Antibody variants against ribosomal protein uS17

The starting design was an antibody Fv that lay across the strands of small ribosomal subunit protein uS17 from Syntrophobacter fumaroxidans, held mainly by CDR-H2, CDR-H3 and CDR-L3. All structures and binding effects here are model predictions, and experiments might show something different.

Target: MEEQKSGRKTRVGRVLSNKMDKTVVVVVERLIHHPQYHKFIRRQNKFKAHDAQNACRVGDRVIIEESRPISKDKRWVVVQVLDKAVI

Starting design: VH: EVQLVESGGGLVQPGRSLRLSCTASGFTFSKSRMSWVRQAPGKGLEWVAEIDSIEDAFHTEYAESVKGRFTISRDDSKSIVYLQMNSLRTEDTALYYCTRRIKRRVPSSGRYVLKMDVWGKGTTVTVSS VL: DIQMTQSPSSVSASVGDRVTITCRASQSIRNLLNWYQQKPGKAPKLLIYAASSLQSGVPSRFSGSGSGTDFTLTISSLQPEDFASYFCQQGNLSLQTFGGGTKVEME

A model of the two together, with the target as the first chain:
Amino acid sequence: MEEQKSGRKTRVGRVLSNKMDKTVVVVVERLIHHPQYHKFIRRQNKFKAHDAQNACRVGDRVIIEESRPISKDKRWVVVQVLDKAVI
Amino acid sequence: EVQLVESGGGLVQPGRSLRLSCTASGFTFSKSRMSWVRQAPGKGLEWVAEIDSIEDAFHTEYAESVKGRFTISRDDSKSIVYLQMNSLRTEDTALYYCTRRIKRRVPSSGRYVLKMDVWGKGTTVTVSS
Amino acid sequence: DIQMTQSPSSVSASVGDRVTITCRASQSIRNLLNWYQQKPGKAPKLLIYAASSLQSGVPSRFSGSGSGTDFTLTISSLQPEDFASYFCQQGNLSLQTFGGGTKVEME
């Protein structure tokens, strides 16, 4: 176990913006339990992710994987498109 | 022991509704992605619907053939996934399986394969006049 | 959508035979292809994932190969318990697509 790395961190999200070269903005939804109302509240986090091939389109659902910092604000890489946007 | 047990199947007339349940045990249900797959008599496997875990905000997807008629949902407190089937058609007649779908990192490519590693025994839905 | 075309639809074989089943994807899925076995009256069982990786507990007589669009499942020496139907599945996209199945039956 000590020689085996834990799994890499991944998130599943939707491409919000692909306007930058080799970079997409991915929105990841999460649920937060609201203890006072016993409800789940949706929250969104945005991540800049590396898209080396400029292959992602707005609306694609993707897997992003944590990486060493590629730039100041970019610590994620798009590794896979799960669902393509409808066109 | 990891188990998925489906229930709620039966004989119904076209146009009616039926709700299937799948009870899970032996694994962390709240972190698992769950799917329904059906098999018409003598036919192959057809994916029906999927619901992601809370980590993906319970995201759902549906096969085109059932979109608008079927609703997948889950109750993590009871470890149950549901399939609400409305406006049933004779073409919906099948054995309905509950399955767990996981993603596995493939080191050679750095990509993730999505695989169905645990299946229930299924529950039969018959839609006929 | 990715269509999965599986062949043959059936094969007659004897115990000890080498059996080969093929699967073709309508577009590249790299090596993200799964194989399932379904015995009569039973639920499907995962055999192989990522084209060539054996699922835990699956006998080594099962092997898989291929990448891109063309994939093969091989049973090196057919055993009595291997008479079953086999399905490929693309494991790349969230929208799931199975092949039509191959029934392996006793000659």

Numbering is sequential along each chain. Heavy-chain Ile54, Ala57 and Phe58 gathered around target Leu31. Heavy-chain Tyr112 rested on target Thr10, Ile63 and Val79 and hydrogen-bonded to target Glu65, which also formed a salt bridge with heavy-chain Arg105. Light-chain Asn92 and Ser94 made backbone hydrogen bonds to target Gln80 and Leu82, respectively. Each trial was made on, and compared with, the best design so far, called the template.

1. Heavy-chain R105D+Y112M was predicted to weaken binding greatly. The variant could not be placed reliably. Both original side chains had engaged target Glu65, which aspartate would tend to repel and methionine would hydrogen-bond poorly, but their effects were not separated.

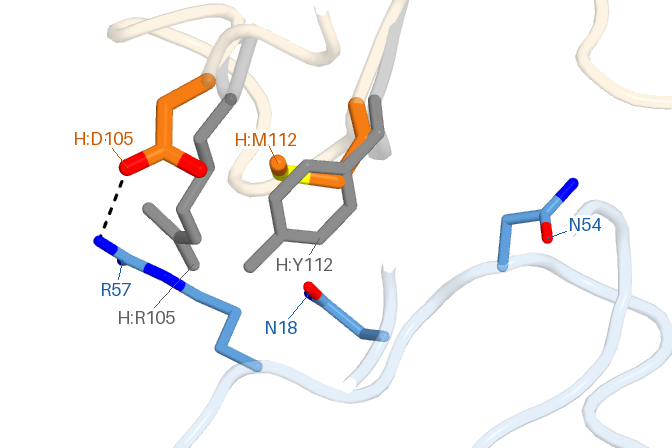
Heavy-chain R105D+Y112M near target Asn18, Asn54 and Arg57, with the old binder laid onto the new pose (old side chains gray, new orange, target blue). Each close-up shows one of several predicted models, with close polar atoms joined by dashes; the text counts only contacts that most of the models share.

2. With heavy-chain K103F, the modelled interaction got much weaker. This CDR-H3 lysine had only grazed target Thr10 and Ile63, and the variant gave no dependable pose, so the contacts left the loss unexplained.

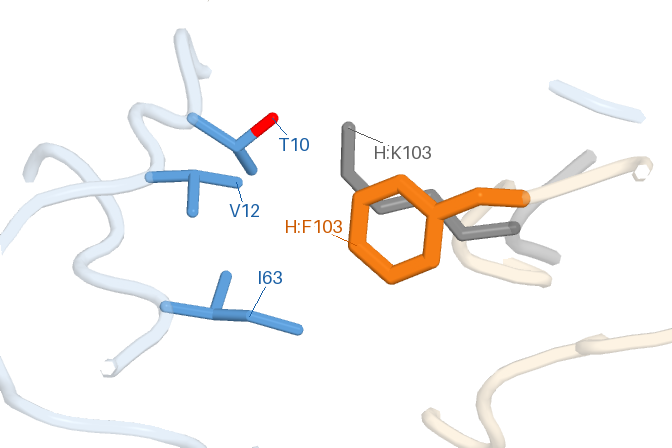
Heavy-chain K103F with target Thr10, Val12 and Ile63.

3. Heavy-chain K103F+S109N was also expected to be a far weaker binder. Ser109 had no stable target contact, and the pose remained uncertain, so asparagine there did not rescue the phenylalanine.

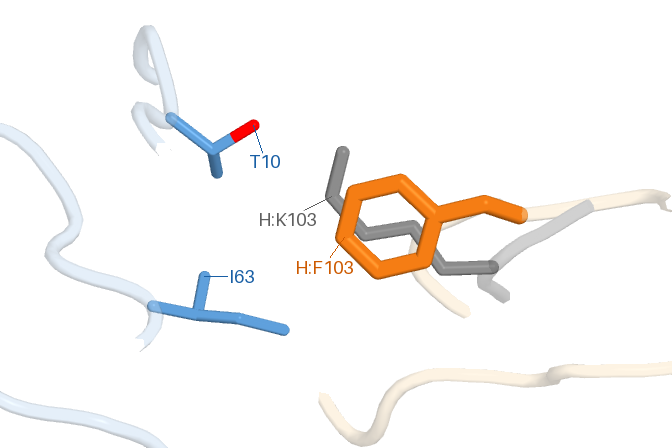
Heavy-chain K103F beside target Thr10 and Ile63.

4. Heavy-chain D56N+K103F was predicted to strengthen binding and became the template. Phe103 now lay against target Val12, Ile63 and Leu82, a hydrophobic patch suited to its ring. In CDR-H2, Asp56 had pressed on target Val12, whereas Asn56 only brushed Val12 and Glu29. Since K103F alone had fared badly, removing the charge beside this patch may have let the ring settle, though D56N was never tried alone.

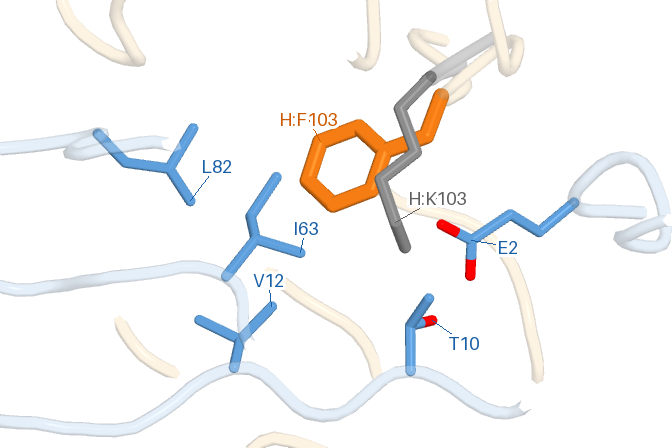
Heavy-chain K103F with target Glu2, Thr10, Val12, Ile63 and Leu82.

5. Heavy-chain R104V made the modelled interaction much weaker. Arg104 had formed a salt bridge with target Glu3, which valine cannot do. That loss was a plausible cause, although no trustworthy pose emerged.

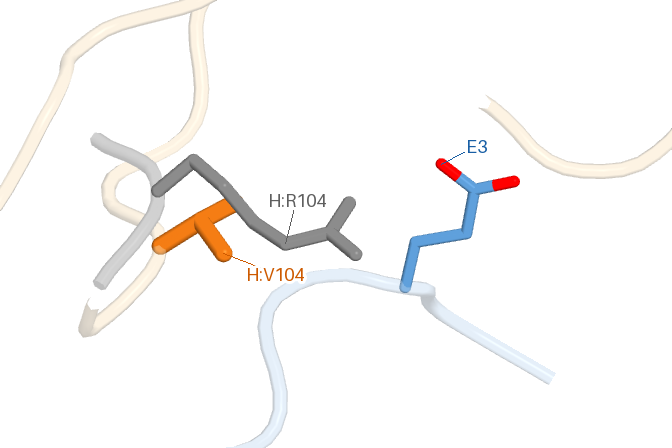
Heavy-chain R104V near target Glu3.

6. Light-chain S94A was predicted to weaken binding sharply. The variant's placement was uncertain. Ser94 had bonded backbone to backbone with target Leu82, which alanine could also do, so the serine's polarity or its influence on loop shape may have mattered.

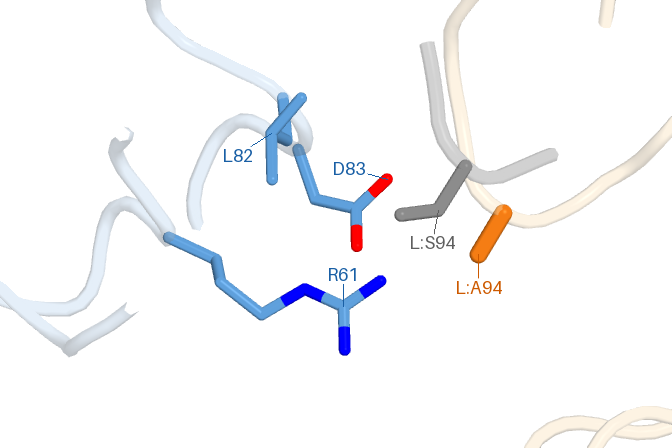
Light-chain S94A with target Arg61, Leu82 and Asp83.

7. Light-chain N92F was expected to be a stronger binder and was carried forward. The backbone hydrogen bond to target Gln80 persisted, while light-chain Leu93 lost contact with target Leu82. The ring gained no target contact to explain the result, though heavy-chain Arg33 no longer lay close to target Arg61, perhaps easing repulsion.

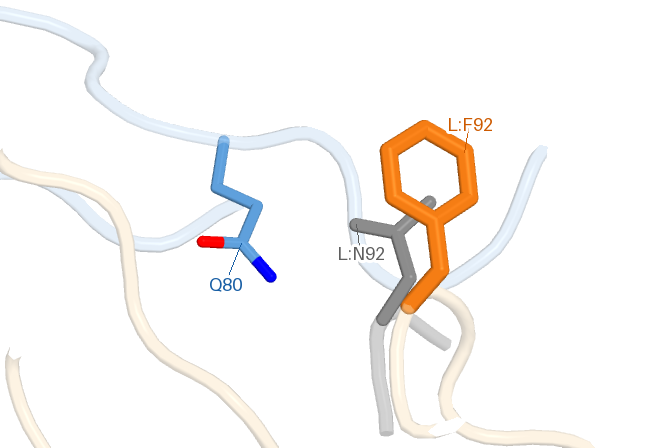
Light-chain N92F beside target Gln80.

8. The modelled interaction got weaker with light-chain S53K. Neither residue at this CDR-L2 position touched the target consistently. Any effect was probably indirect: heavy-chain Arg33 again approached the like-charged target Arg61, and heavy-chain Ala57 came off target Leu31.

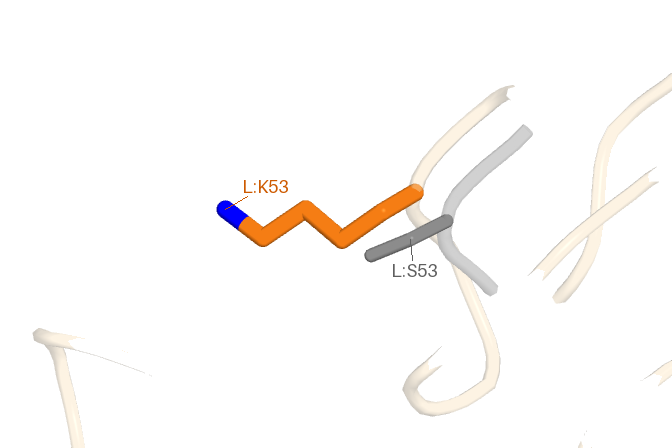
Light-chain S53K, with no target residue near enough to draw.

9. Heavy-chain R105Y probably made the modelled interaction weaker. Tyrosine leaned on target Gln4 and Ser6 but gave up the salt bridge to target Glu65, and heavy-chain Tyr112 lost its bond to the same glutamate. Relieving the repulsion from target Arg8 apparently did not compensate.

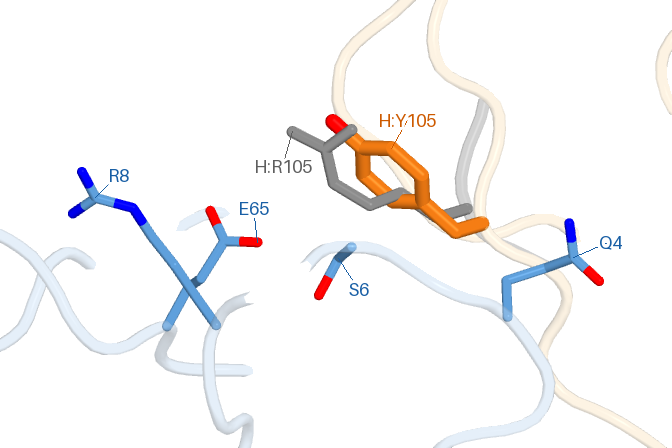
Heavy-chain R105Y with target Gln4, Ser6, Arg8 and Glu65.

10. Heavy-chain K115L was predicted to strengthen binding and entered the template. Neither lysine nor leucine held a lasting target contact, so the interface offered no direct explanation. An effect on the shape of CDR-H3 was one possibility.

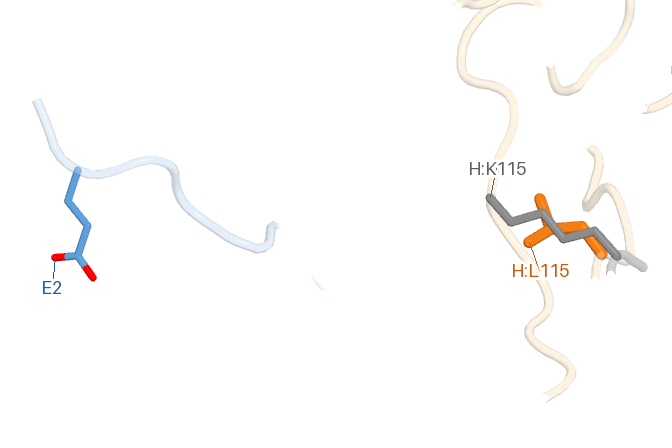
Heavy-chain K115L with target Glu2.

11. Heavy-chain N56Q+F103Q left predicted binding about the same and was not kept. Gln56 preserved the hydrogen bond that Asn56 by now made to the backbone of target Val12. Gln103 exchanged the ring's contacts with target Ile63 and Leu82 for contact with Met1 and a hydrogen bond to Thr10, possibly an even trade.

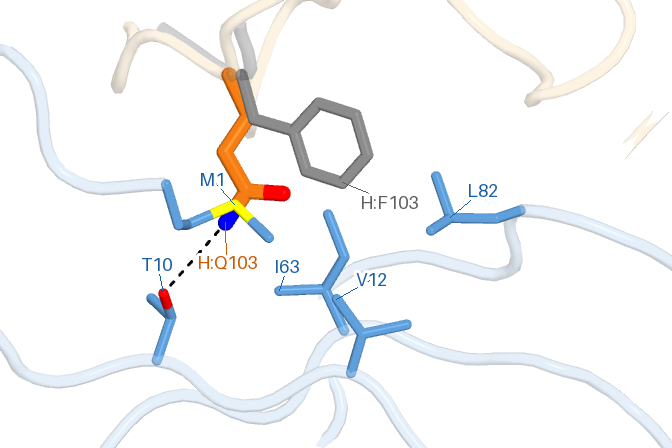
Heavy-chain F103Q with target Met1, Thr10, Val12, Ile63 and Leu82.

12. With light-chain S94N, the modelled interaction was essentially unchanged, and the template stayed. Asparagine kept the backbone bond to target Leu82 and rested against Leu82 and Asp83, replacing serine's hydrogen bond to Asp83. Set beside the alanine result, this suggested a preference for a small polar residue.

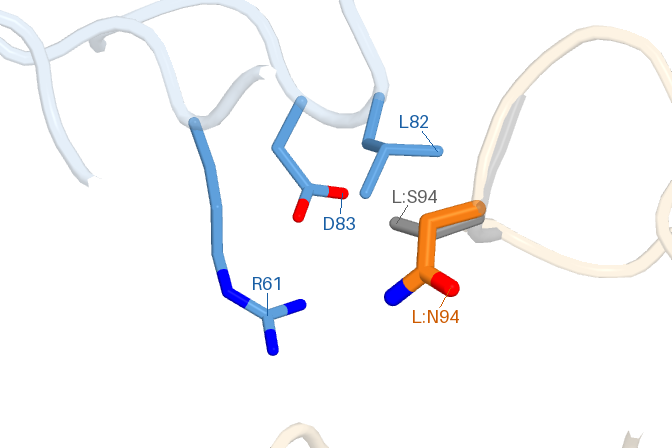
Light-chain S94N with target Arg61, Leu82 and Asp83.

13. Heavy-chain F103M was expected to bind about as well as the template, which was retained. Methionine covered target Val12 and Ile63 where phenylalanine had covered Ile63 and Leu82, so a flexible hydrophobic side chain seemed to serve this patch equally well.

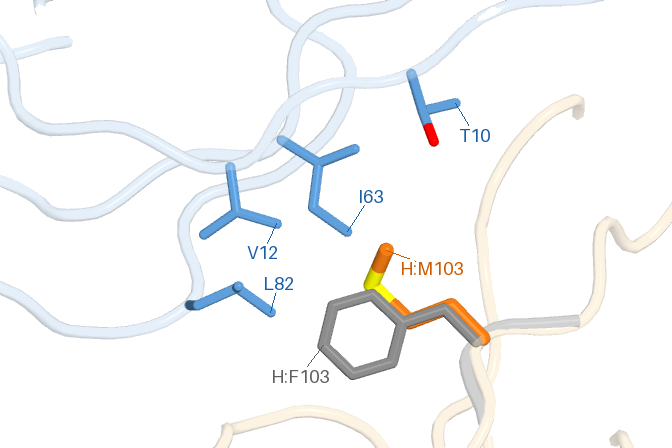
Heavy-chain F103M with target Thr10, Val12, Ile63 and Leu82.

14. Heavy-chain R33V+R105E was predicted to weaken binding greatly. In CDR-H1, Val33 lost arginine's glancing contact with target Val12. Glu105 gained a salt bridge to target Arg8 but faced the like charge of target Glu65. This fitted the other replacements of Arg105, although R33V may have contributed.

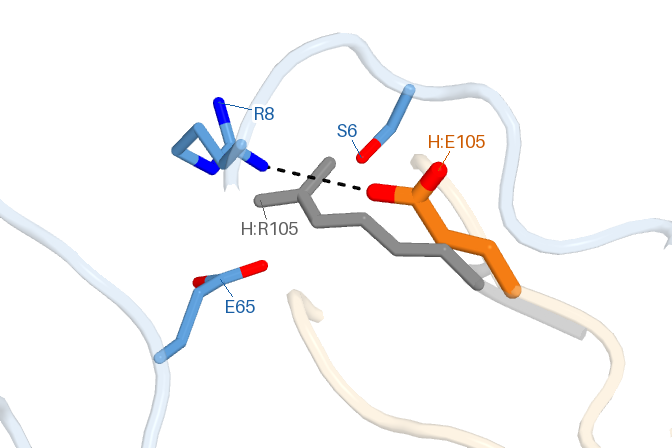
Heavy-chain R105E with target Ser6, Arg8 and Glu65.

15. Heavy-chain G110K made no clear difference to predicted binding and was not adopted. Lysine, like glycine, only skimmed target Val79, so the added charge found no partner on the target.

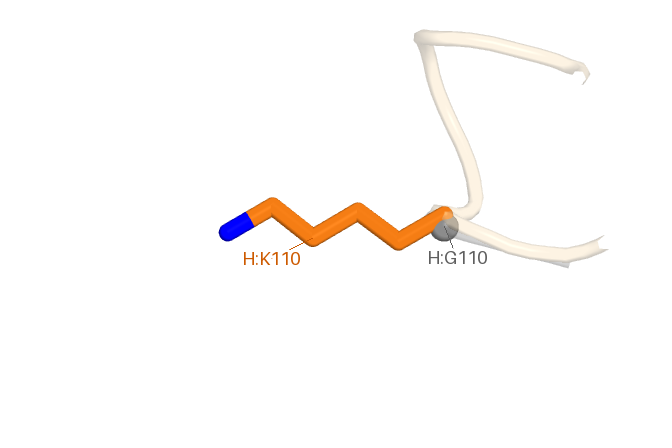
Heavy-chain G110K, with no target residue close enough to show.

16. After heavy-chain R111N, the modelled interaction stayed level, leaving the template in place. Both residues made only marginal contact with target Val79 and Gln80, suggesting that this arginine's charge contributed little.

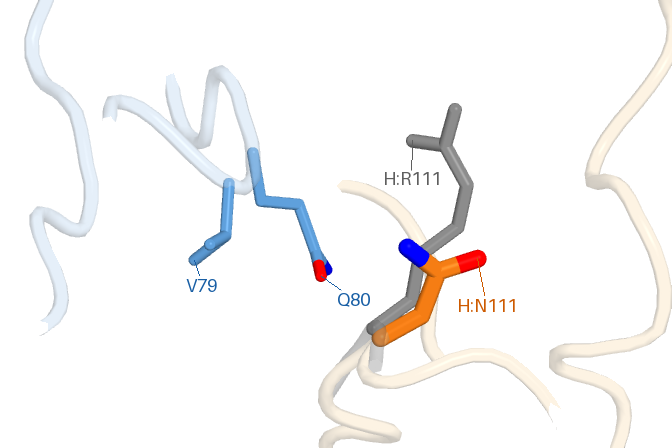
Heavy-chain R111N near target Val79 and Gln80.

17. Heavy-chain F58L was expected to be a weaker binder. Leucine still touched target Leu31, but heavy-chain Asn56 and Ala57 lost their hydrogen bonds to the target backbone at Val12 and Glu29. The larger ring may have helped hold CDR-H2 in position.

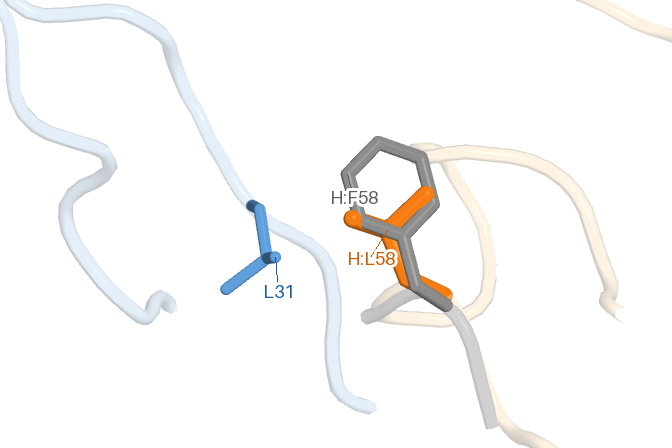
Heavy-chain F58L beside target Leu31.

18. Heavy-chain I54P was predicted to weaken binding. Proline kept the backbone bond to target Leu31 but lost isoleucine's hydrophobic contacts with Leu31 and Phe40. The hydrogen bonds from heavy-chain Asn56 and Ala57 also disappeared, perhaps because proline constrained the loop.

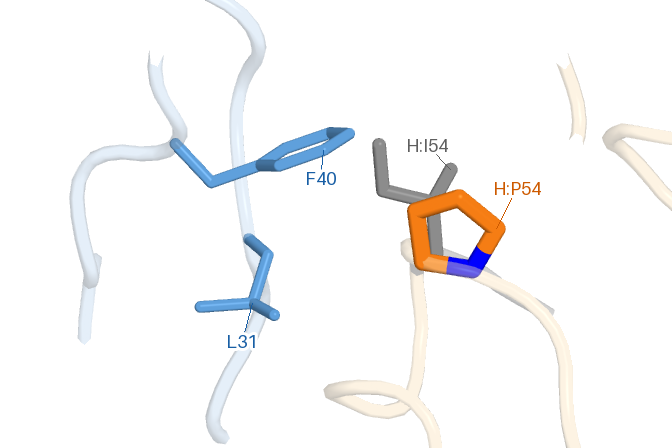
Heavy-chain I54P with target Leu31 and Phe40.

The best design was the template from trial 10, carrying heavy-chain D56N+K103F+K115L and light-chain N92F. It had a confidently modelled interface and was expected to be a far stronger binder than the start.

Final design: VH: EVQLVESGGGLVQPGRSLRLSCTASGFTFSKSRMSWVRQAPGKGLEWVAEIDSIENAFHTEYAESVKGRFTISRDDSKSIVYLQMNSLRTEDTALYYCTRRIFRRVPSSGRYVLLMDVWGKGTTVTVSS VL: DIQMTQSPSSVSASVGDRVTITCRASQSIRNLLNWYQQKPGKAPKLLIYAASSLQSGVPSRFSGSGSGTDFTLTISSLQPEDFASYFCQQGFLSLQTFGGGTKVEME

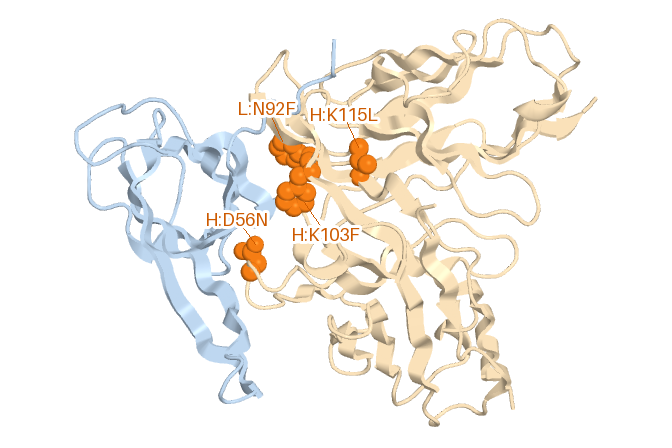
The final complex, with the target pale blue, the binder pale orange and side chains that differ from the start as orange spheres.

Overall, the predictions favored hydrophobic contact and backbone hydrogen bonds along the target's strands. Around target Leu31, they preferred branched heavy-chain Ile54 and aromatic Phe58. They favored a neutral amide at heavy-chain position 56 together with phenylalanine or methionine at 103 over target Ile63, although glutamine at both positions did about as well. Heavy-chain Leu115 and light-chain Phe92 helped for reasons that remained unclear.

Among the polar contacts, the predictions favored keeping heavy-chain Arg104, holding heavy-chain Arg105 and Tyr112 against target Glu65, and placing serine or asparagine at light-chain position 94 beside target Leu82 and Asp83. They argued against acidic residues at heavy-chain 105, proline at heavy-chain 54, heavy-chain Phe103 while Asp56 remained, lysine at light-chain 53 and alanine at light-chain 94.